The target is a bacterial RNase H type-1 domain-containing protein.

Target sequence: MQWYINVDGASSGNPGRSGAGVVARDKDGLIILTRSVFLGEMTNNMAEYEALLIALNDAVQNSVKDVTVYTDSQLVANQINGLYKIKNTTLFQYVKKIKQTAGNFNHFAIHYIPREKNREADKLAKDAILKG

Starting minibinder sequence: QIITLTEAEAQAFLESVRRRARARLTATARESRGSPDMRARLVAVIRELRVEMNAEFAAVMKKYDEVPDDFPEYFFNTLDNLDREFTDPV

The two are predicted to dock like this:
Amino acid sequence: MQWYINVDGASSGNPGRSGAGVVARDKDGLIILTRSVFLGEMTNNMAEYEALLIALNDAVQNSVKDVTVYTDSQLVANQINGLYKIKNTTLFQYVKKIKQTAGNFNHFAIHYIPREKNREADKLAKDAILKG
Amino acid sequence: QIITLTEAEAQAFLESVRRRARARLTATARESRGSPDMRARLVAVIRELRVEMNAEFAAVMKKYDEVPDDFPEYFFNTLDNLDREFTDPV
Repeated sequence: MQWYINVDGASSGNPGRSGAGVVARDKDGLIILTRSVFLGEMTNNMAEYEALLIALNDAVQNSVKDVTVYTDSQLVANQINGLYKIKNTTLFQYVKKIKQTAGNFNHFAIHYIPREKNREADKLAKDAILKG
Repeated sequence: QIITLTEAEAQAFLESVRRRARARLTATARESRGSPDMRARLVAVIRELRVEMNAEFAAVMKKYDEVPDDFPEYFFNTLDNLDREFTDPV
């Protein structure tokens, strides 16, 4: 089973009230799962990573083996893909957890996409802030 | 011989990126104020800025053997934050 997952973290300040948005689709584009989760107070980058963790944990719980993630954060995509050294202790721990969770998959990929192409996940993340 | 990007040089580069990117986004926002395509134009400018500034960043990373530890993080944060500031819905 293959999931194509859009993720977004949103904050009302940096740090600020934060939310996670997740939209998972199958290979035909049918929405399988959405998440809108209030995260409490954190930085924008932390919210982006929390949304990614939620998405990957949902995939694991559904026995998904092939996962492709789309993010509008170049930082997150570059850090997960190992392009640059990570010195921030908090972000390093997020990357470590992401890679451990992704170890459950046969295939895992993460790609940067422009924010205009990530509006569904963005809306879910912002809705979570309003409801929290 | 090891060529090191100093903390001062890294800060100057980041300040230059921020200043130049903000100037173009602000100018676009002013020129398109009240236009129904303002957001689309800001999105297009952000895409152009990422291409140009990523190329400048890559050139710095290629030229220097050592850079400050968090320099890549600060660079990508700068672009991501400007993107949020100018293209997020109100």

All structures and outcomes here were predicted by computation, and none was measured in an experiment.

## Step 1: D83W

The substitution D83W, in the binder's third helix, made the modelled interaction much weaker. Asp83 had rested against target Arg115 and formed a salt bridge with it, whereas the tryptophan variant could not be placed reliably on the target. A bulky, neutral ring is presumably a poor partner for that arginine. The starting design remained the template, the sequence on which the next substitution was made.

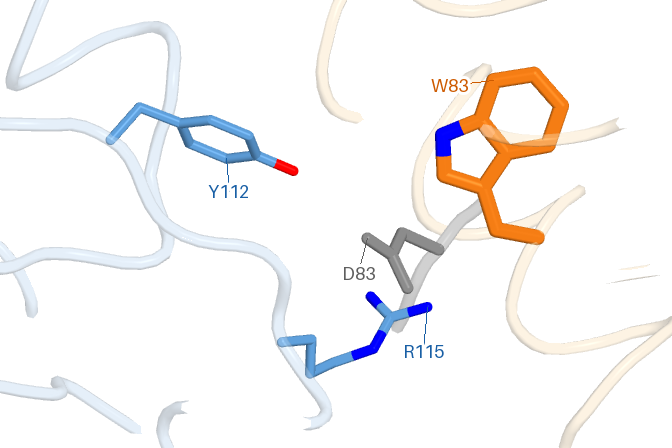
D83W beside target Tyr112 and Arg115, with the old side chain in gray, the new one in orange and target residues in blue. Dashes in these pictures mark polar contacts in a single prediction; the text follows the consensus of the predictions, so the two can differ.

## Step 2: E73D

With E73D, also in helix 3, the modelled interaction got weaker. Both acids lay against target Leu75, but the hydrogen bond moved from target Asn88 to Gln79. Aspartate keeps the charge and is one methylene shorter, so the cost probably came from reduced reach.

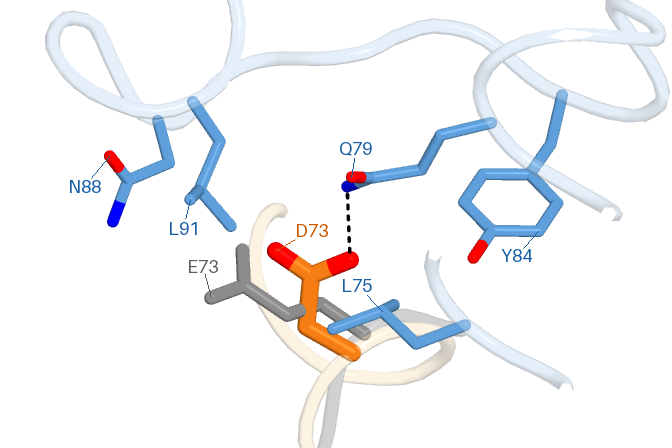
E73D among target Leu75, Gln79, Tyr84, Asn88 and Leu91.

## Step 3: V43K, D69I and D80L

Together, V43K, D69I and D80L weakened the modelled interaction sharply. In the template, Val43 in helix 2 touched target Glu116, the loop residue Asp69 formed a salt bridge with target Lys87, and Asp80 in helix 3 hydrogen-bonded to target Ser73. The variant gave no dependable complex. Replacing two acids with hydrocarbon side chains plausibly left their polar partners unsatisfied, but the three effects cannot be separated.

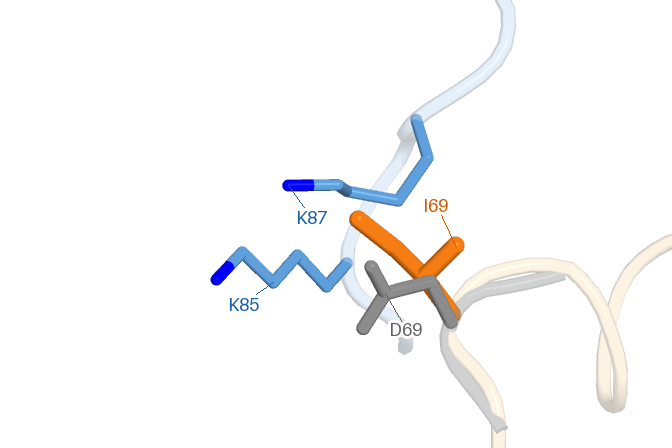
D69I near target Lys85 and Lys87, with the variant superimposed on the earlier design's pose.

## Step 4: F76Q

F76Q left the modelled interaction far weaker. From helix 3, Phe76 had nestled among target Gln74, Leu75, Asn78 and Tyr84, and with glutamine there the binder's position became uncertain. A flexible, polar amide probably cannot replace the broad nonpolar face that the ring offered this patch.

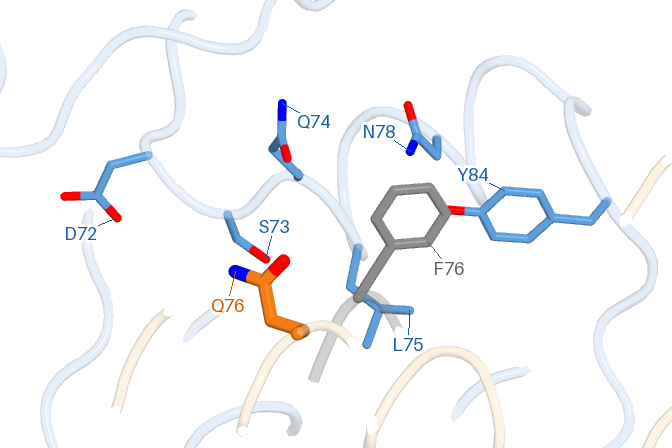
F76Q with nearby target residues, including Gln74, Leu75, Asn78 and Tyr84.

## Step 5: F76I

At the same position, F76I also produced a much weaker modelled interaction. Again no convincing arrangement of the two proteins emerged. Since isoleucine is nonpolar, hydrophobicity alone seems insufficient here: a shorter, beta-branched side chain probably cannot cover the surface from target Gln74 to Tyr84 as the flat ring did.

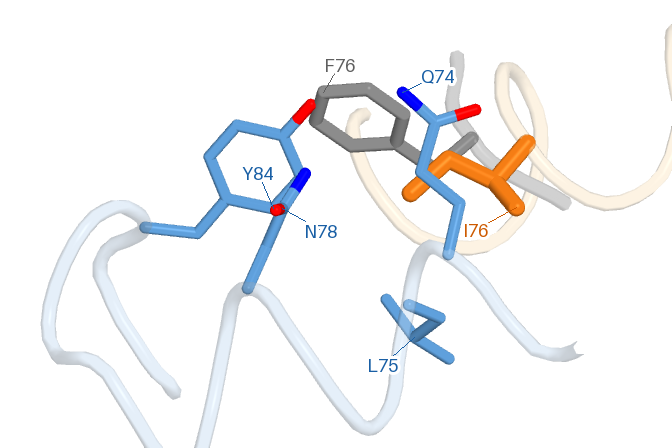
F76I facing target Gln74, Leu75, Asn78 and Tyr84.

## Step 6: R47E

The charge reversal R47E, in helix 2, made the modelled interaction much stronger. Arg47 had sat close to another positive charge, target Lys117. Glu47 instead hydrogen-bonded to target Tyr112 and lay against both that ring and Pro114. The likely explanation is that a repulsion was exchanged for a favorable contact.

Elsewhere, binder Arg39 gained a salt bridge to target Glu116, and the binder's Val67 backbone and Asp70 gained hydrogen bonds to target Lys87 and Asn88, respectively. Binder Phe76 lost touch with target Asn78. This variant became the template.

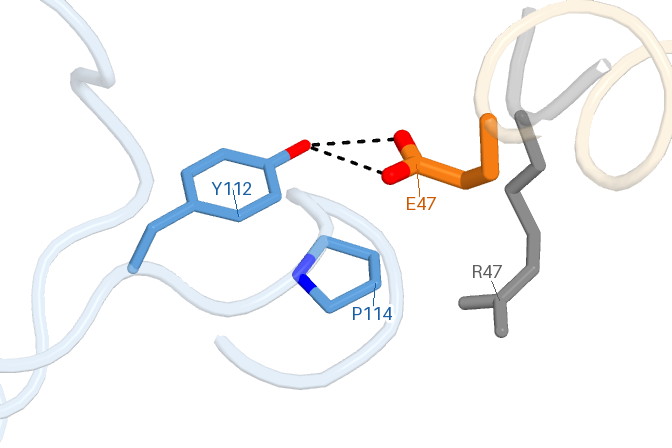
R47E next to target Tyr112 and Pro114.

## Step 7: R50L

One turn along helix 2, R50L greatly weakened the modelled interaction. Arg50 had made both packing contacts and hydrogen bonds with target Gln74 and Tyr112, of which leucine kept only the packing against Tyr112. Binder Glu47 also lost its hold on that tyrosine. The long, hydrogen-bonding arginine therefore seems to link two parts of the target while supporting its neighbor.

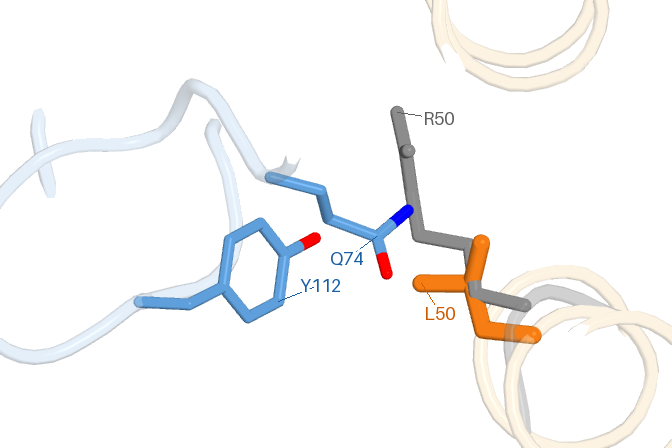
R50L with target Gln74 and Tyr112.

## Step 8: S35P, P72V and N77D

The combination of S35P, P72V and N77D gave a far weaker modelled interaction. Binder position 35, in helix 2, had no lasting target contact in either form. In helix 3, Val72 met target Tyr84 as proline had, while Asp77 only grazed target Asn14, Asn44 and Asn45, the last of which Asn77 had also brushed.

Some hydrogen bonds appeared elsewhere on helix 3, but binder Arg50 lost its bond to target Gln74, and binder Glu47 its packing against target Tyr112. Those distant losses may have mattered, although this step alone assigns them to no single substitution.

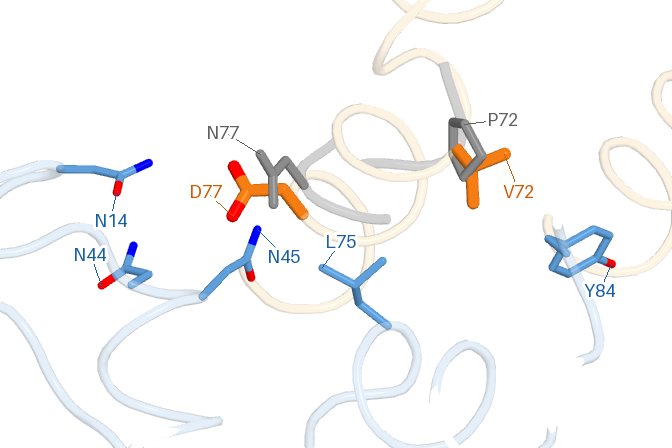
P72V and N77D with target Asn14, Asn44, Asn45, Leu75 and Tyr84.

## Step 9: E47M, N54Y and M61I

Three substitutions in helix 2, E47M, N54Y and M61I, weakened the modelled interaction severely. Met47 still lay against target Tyr112 and Pro114, but without the hydrogen bond. Tyr54 bonded to target Asn78, where Asn54 had bonded to target Gln74, and Ile61 scarcely reached target Tyr84, which methionine had contacted well. The binder also shifted, losing its loop's hydrogen bonds to target Lys87 and Asn88. Any of the three could have contributed.

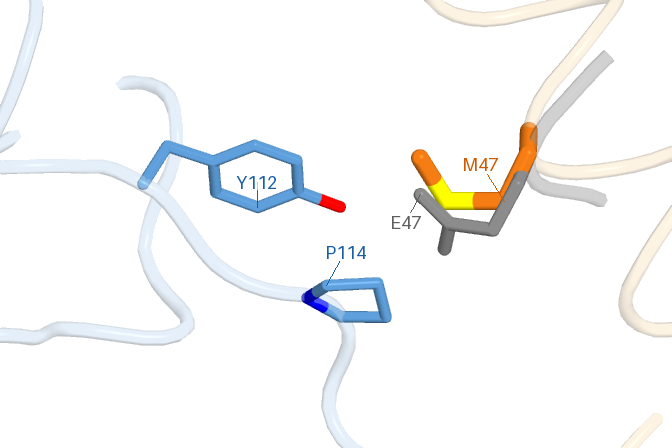
E47M alongside target Tyr112 and Pro114.

## Step 10: F57L

F57L left the modelled interaction essentially unchanged. Leucine leaned on target Tyr84 from helix 2 just as phenylalanine had, and binder Asn54 picked up a hydrogen bond to target Asn78. A nonpolar side chain apparently suffices at this position without being aromatic. The template kept Phe57.

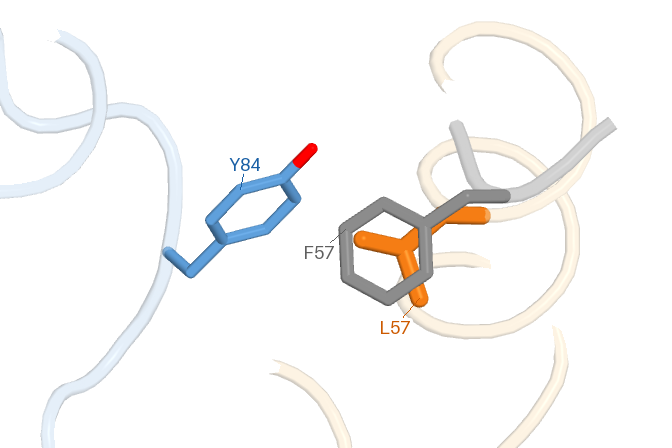
F57L beside target Tyr84.

## Step 11: E73Y

After E73Y, the modelled interaction was about as strong as before. In this template Glu73 rested on target Leu75 and Leu91, and tyrosine did the same, while gains and losses elsewhere seemed to balance. Taken with E73D, this suggests that binder position 73 depends more on side-chain length than on negative charge. The substitution was not carried forward.

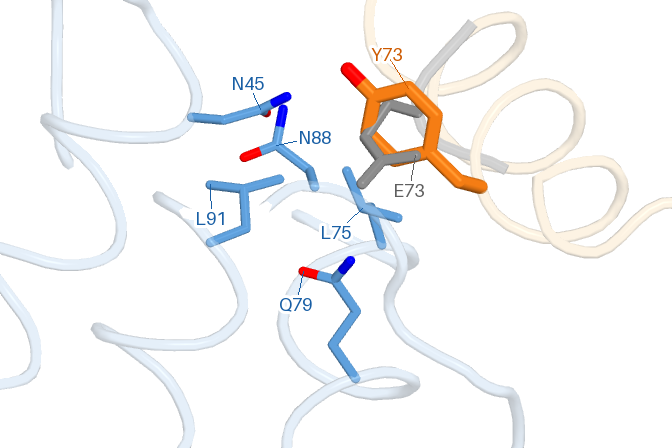
E73Y among target Asn45, Leu75, Gln79, Asn88 and Leu91.

## Step 12: T87K

A weaker modelled interaction followed T87K, at the end of helix 3. Thr87 had hydrogen-bonded to target Arg115, whereas lysine merely lay against it. Losing that bond and bringing two positive groups together probably both hurt. The binder loop's hydrogen bonds to target Lys87 and Asn88 disappeared too.

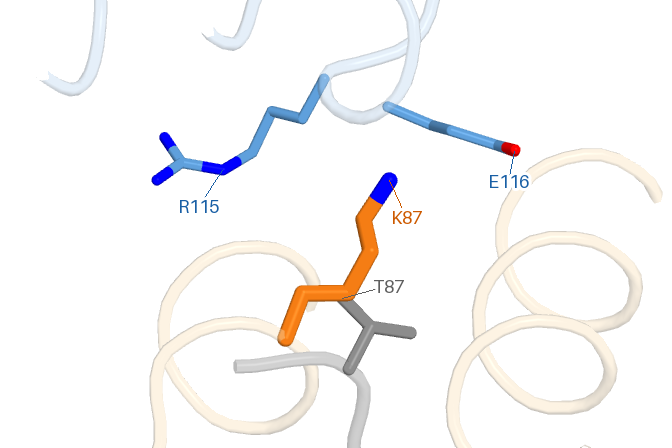
T87K near target Arg115 and Glu116.

## Step 13: D70N, F76Y and D83E

When D70N, F76Y and D83E were made together, the modelled interaction became much weaker. In the binder's loop, Asn70 preserved the hydrogen bond to target Asn88. Tyr76 kept the ring's packing and added a hydrogen bond to target Asn78. Glu83 touched target Arg115 but no longer formed a salt bridge, and binder Arg84 now sat near that same positive charge.

Poorer electrostatics around target Arg115 is one plausible cause, and the cost of accommodating a hydroxyl at binder position 76 is another. These substitutions were not tested separately.

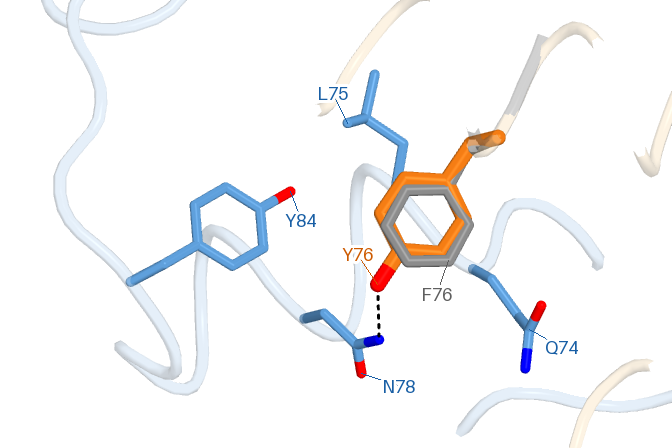
F76Y amid target Gln74, Leu75, Asn78 and Tyr84.

## Step 14: D70Y

The loop substitution D70Y weakened the modelled interaction. Asp70 had hydrogen-bonded to target Asn88, but tyrosine found no consistent partner, and the backbone bond from binder Val67 to target Lys87 was also lost. Binder Glu73 took up a bond to target Asn88, evidently without making up the difference. A small polar residue may suit this loop better than a large ring.

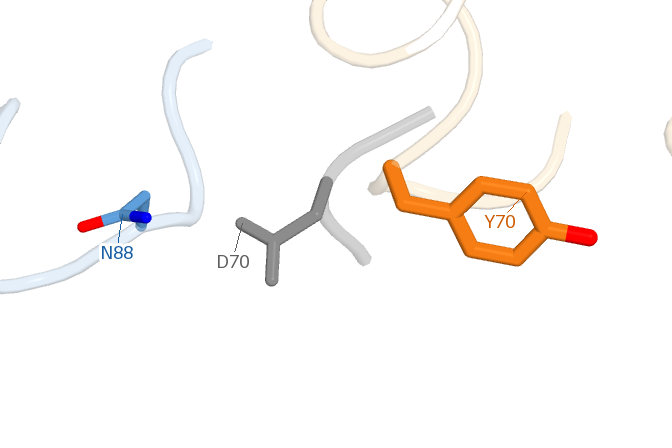
D70Y with target Asn88.

## Step 15: P72V

On its own, P72V strengthened the modelled interaction. Valine sat against target Tyr84 as proline had, and the hydrogen bond to target Asn88 passed from binder Asp70 to Glu73. Such similar contacts do not really explain the gain, though valine may fit the ring better or let the start of helix 3 settle differently. The template now carried both R47E and P72V.

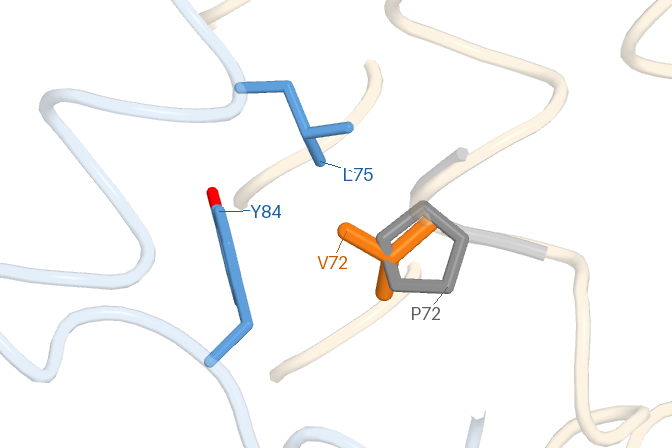
P72V next to target Leu75 and Tyr84.

## Step 16: S35P

Adding S35P alone made the modelled interaction weaker. Neither serine nor proline engaged the target consistently, so the effect was presumably indirect, perhaps through proline's constraint on the backbone of helix 2. Although binder Asp80 gained hydrogen bonds, the salt bridge from binder Asp83 to target Arg115 was lost, as were the bonds from binder Asn54 and Val67 to target Gln74 and Lys87.

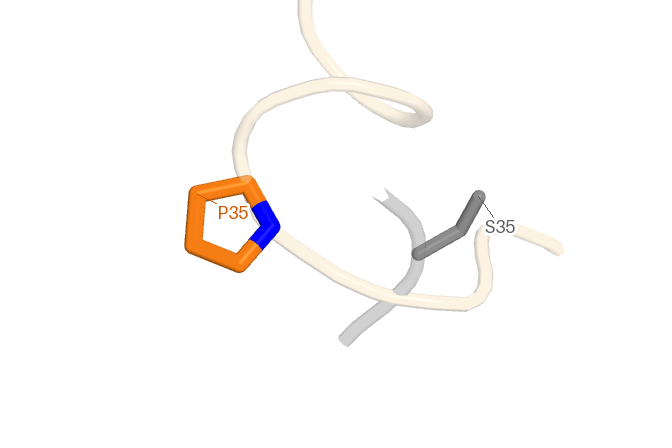
S35P with the old binder superimposed on the new pose and no target residue near enough to draw.

## Step 17: R50N, F76L and T87Y

The modelled interaction was far weaker with R50N, F76L and T87Y. Asn50 kept a hydrogen bond to target Gln74 but did not reach Tyr112, to which binder Glu47 also lost its bond. Leu76 contacted target Leu75 and Asn78 while giving up Gln74 and Tyr84, and Tyr87 lost the threonine's bond to target Arg115. Single substitutions at all three positions had been unfavorable, so the damage may well have been shared.

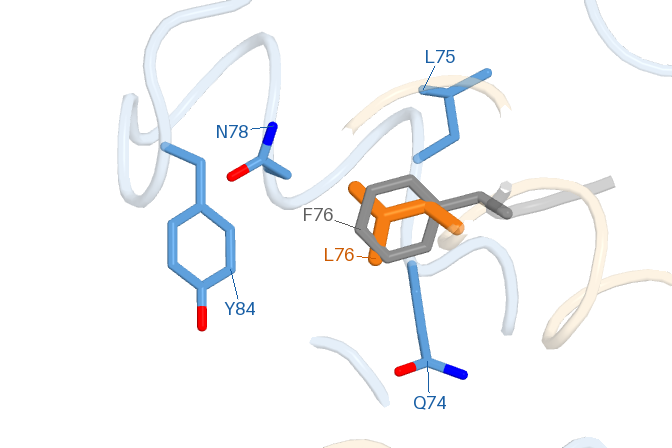
F76L facing target Gln74, Leu75, Asn78 and Tyr84.

## Step 18: S35P, N77D and N81D

With S35P, N77D and N81D, the modelled interaction grew stronger, and all three were kept. Asp77 hydrogen-bonded to target Asn45 as asparagine had, while binder positions 35 and 81 had no persistent target contact before or after. Binder Asp88 gained a salt bridge to target Lys126 and binder Asp70 regained its bond to target Asn88, though binder Asp69 lost its salt bridge to target Lys87.

This sequence differed from the step 8 variant only by N81D, in helix 3, so that substitution made the difference in this background. Direct contacts do not explain why, but a longer-range electrostatic effect is possible.

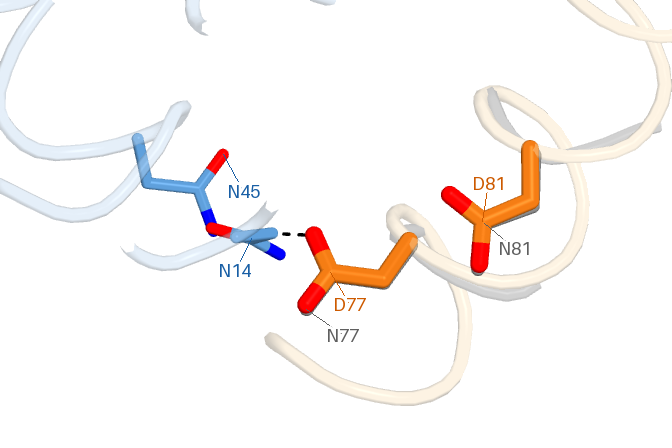
N77D and N81D with target Asn14 and Asn45.

## What the predictions favor

The best design was the step 18 variant, carrying S35P, R47E, P72V, N77D and N81D. Its interface was confidently predicted, and its modelled interaction was much stronger than that of the start.

Final sequence: QIITLTEAEAQAFLESVRRRARARLTATARESRGPPDMRARLVAVIEELRVEMNAEFAAVMKKYDEVPDDFVEYFFDTLDDLDREFTDPV

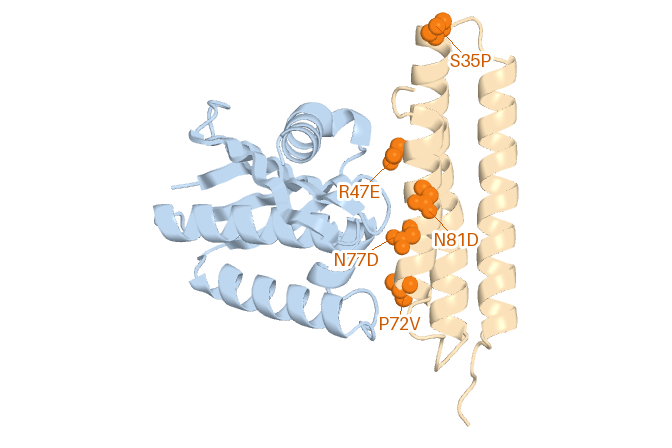
The whole final complex, with the target in pale blue, the binder in pale orange and the side chains that differ from the start as orange spheres.

Against target Gln74, Leu75 and Tyr84, the predictions favor phenylalanine at binder position 76. Nonpolar residues at binder positions 57, 61 and 72 complete the packing around that tyrosine, with leucine tolerated at 57 and valine preferred to proline at 72. Position 73 appears to need length, which either glutamate or tyrosine supplies.

Around this patch they favor well-matched polar groups. Binder Glu47 and Arg50 both hydrogen-bond to target Tyr112, with the arginine also holding target Gln74. Binder Asp83, Thr87 and Asp88 give target Arg115 acidic and hydrogen-bonding partners, and a small polar residue at binder position 70 suits target Asn88.

The predictions argue against positive charge at binder positions 47 and 87, near target Lys117 and Arg115, against large rings in place of binder Asp70 or Asp83, and against replacing binder Arg50 or Phe76. They favor the binder's Pro35 and Asp77 only in the company of Asp81.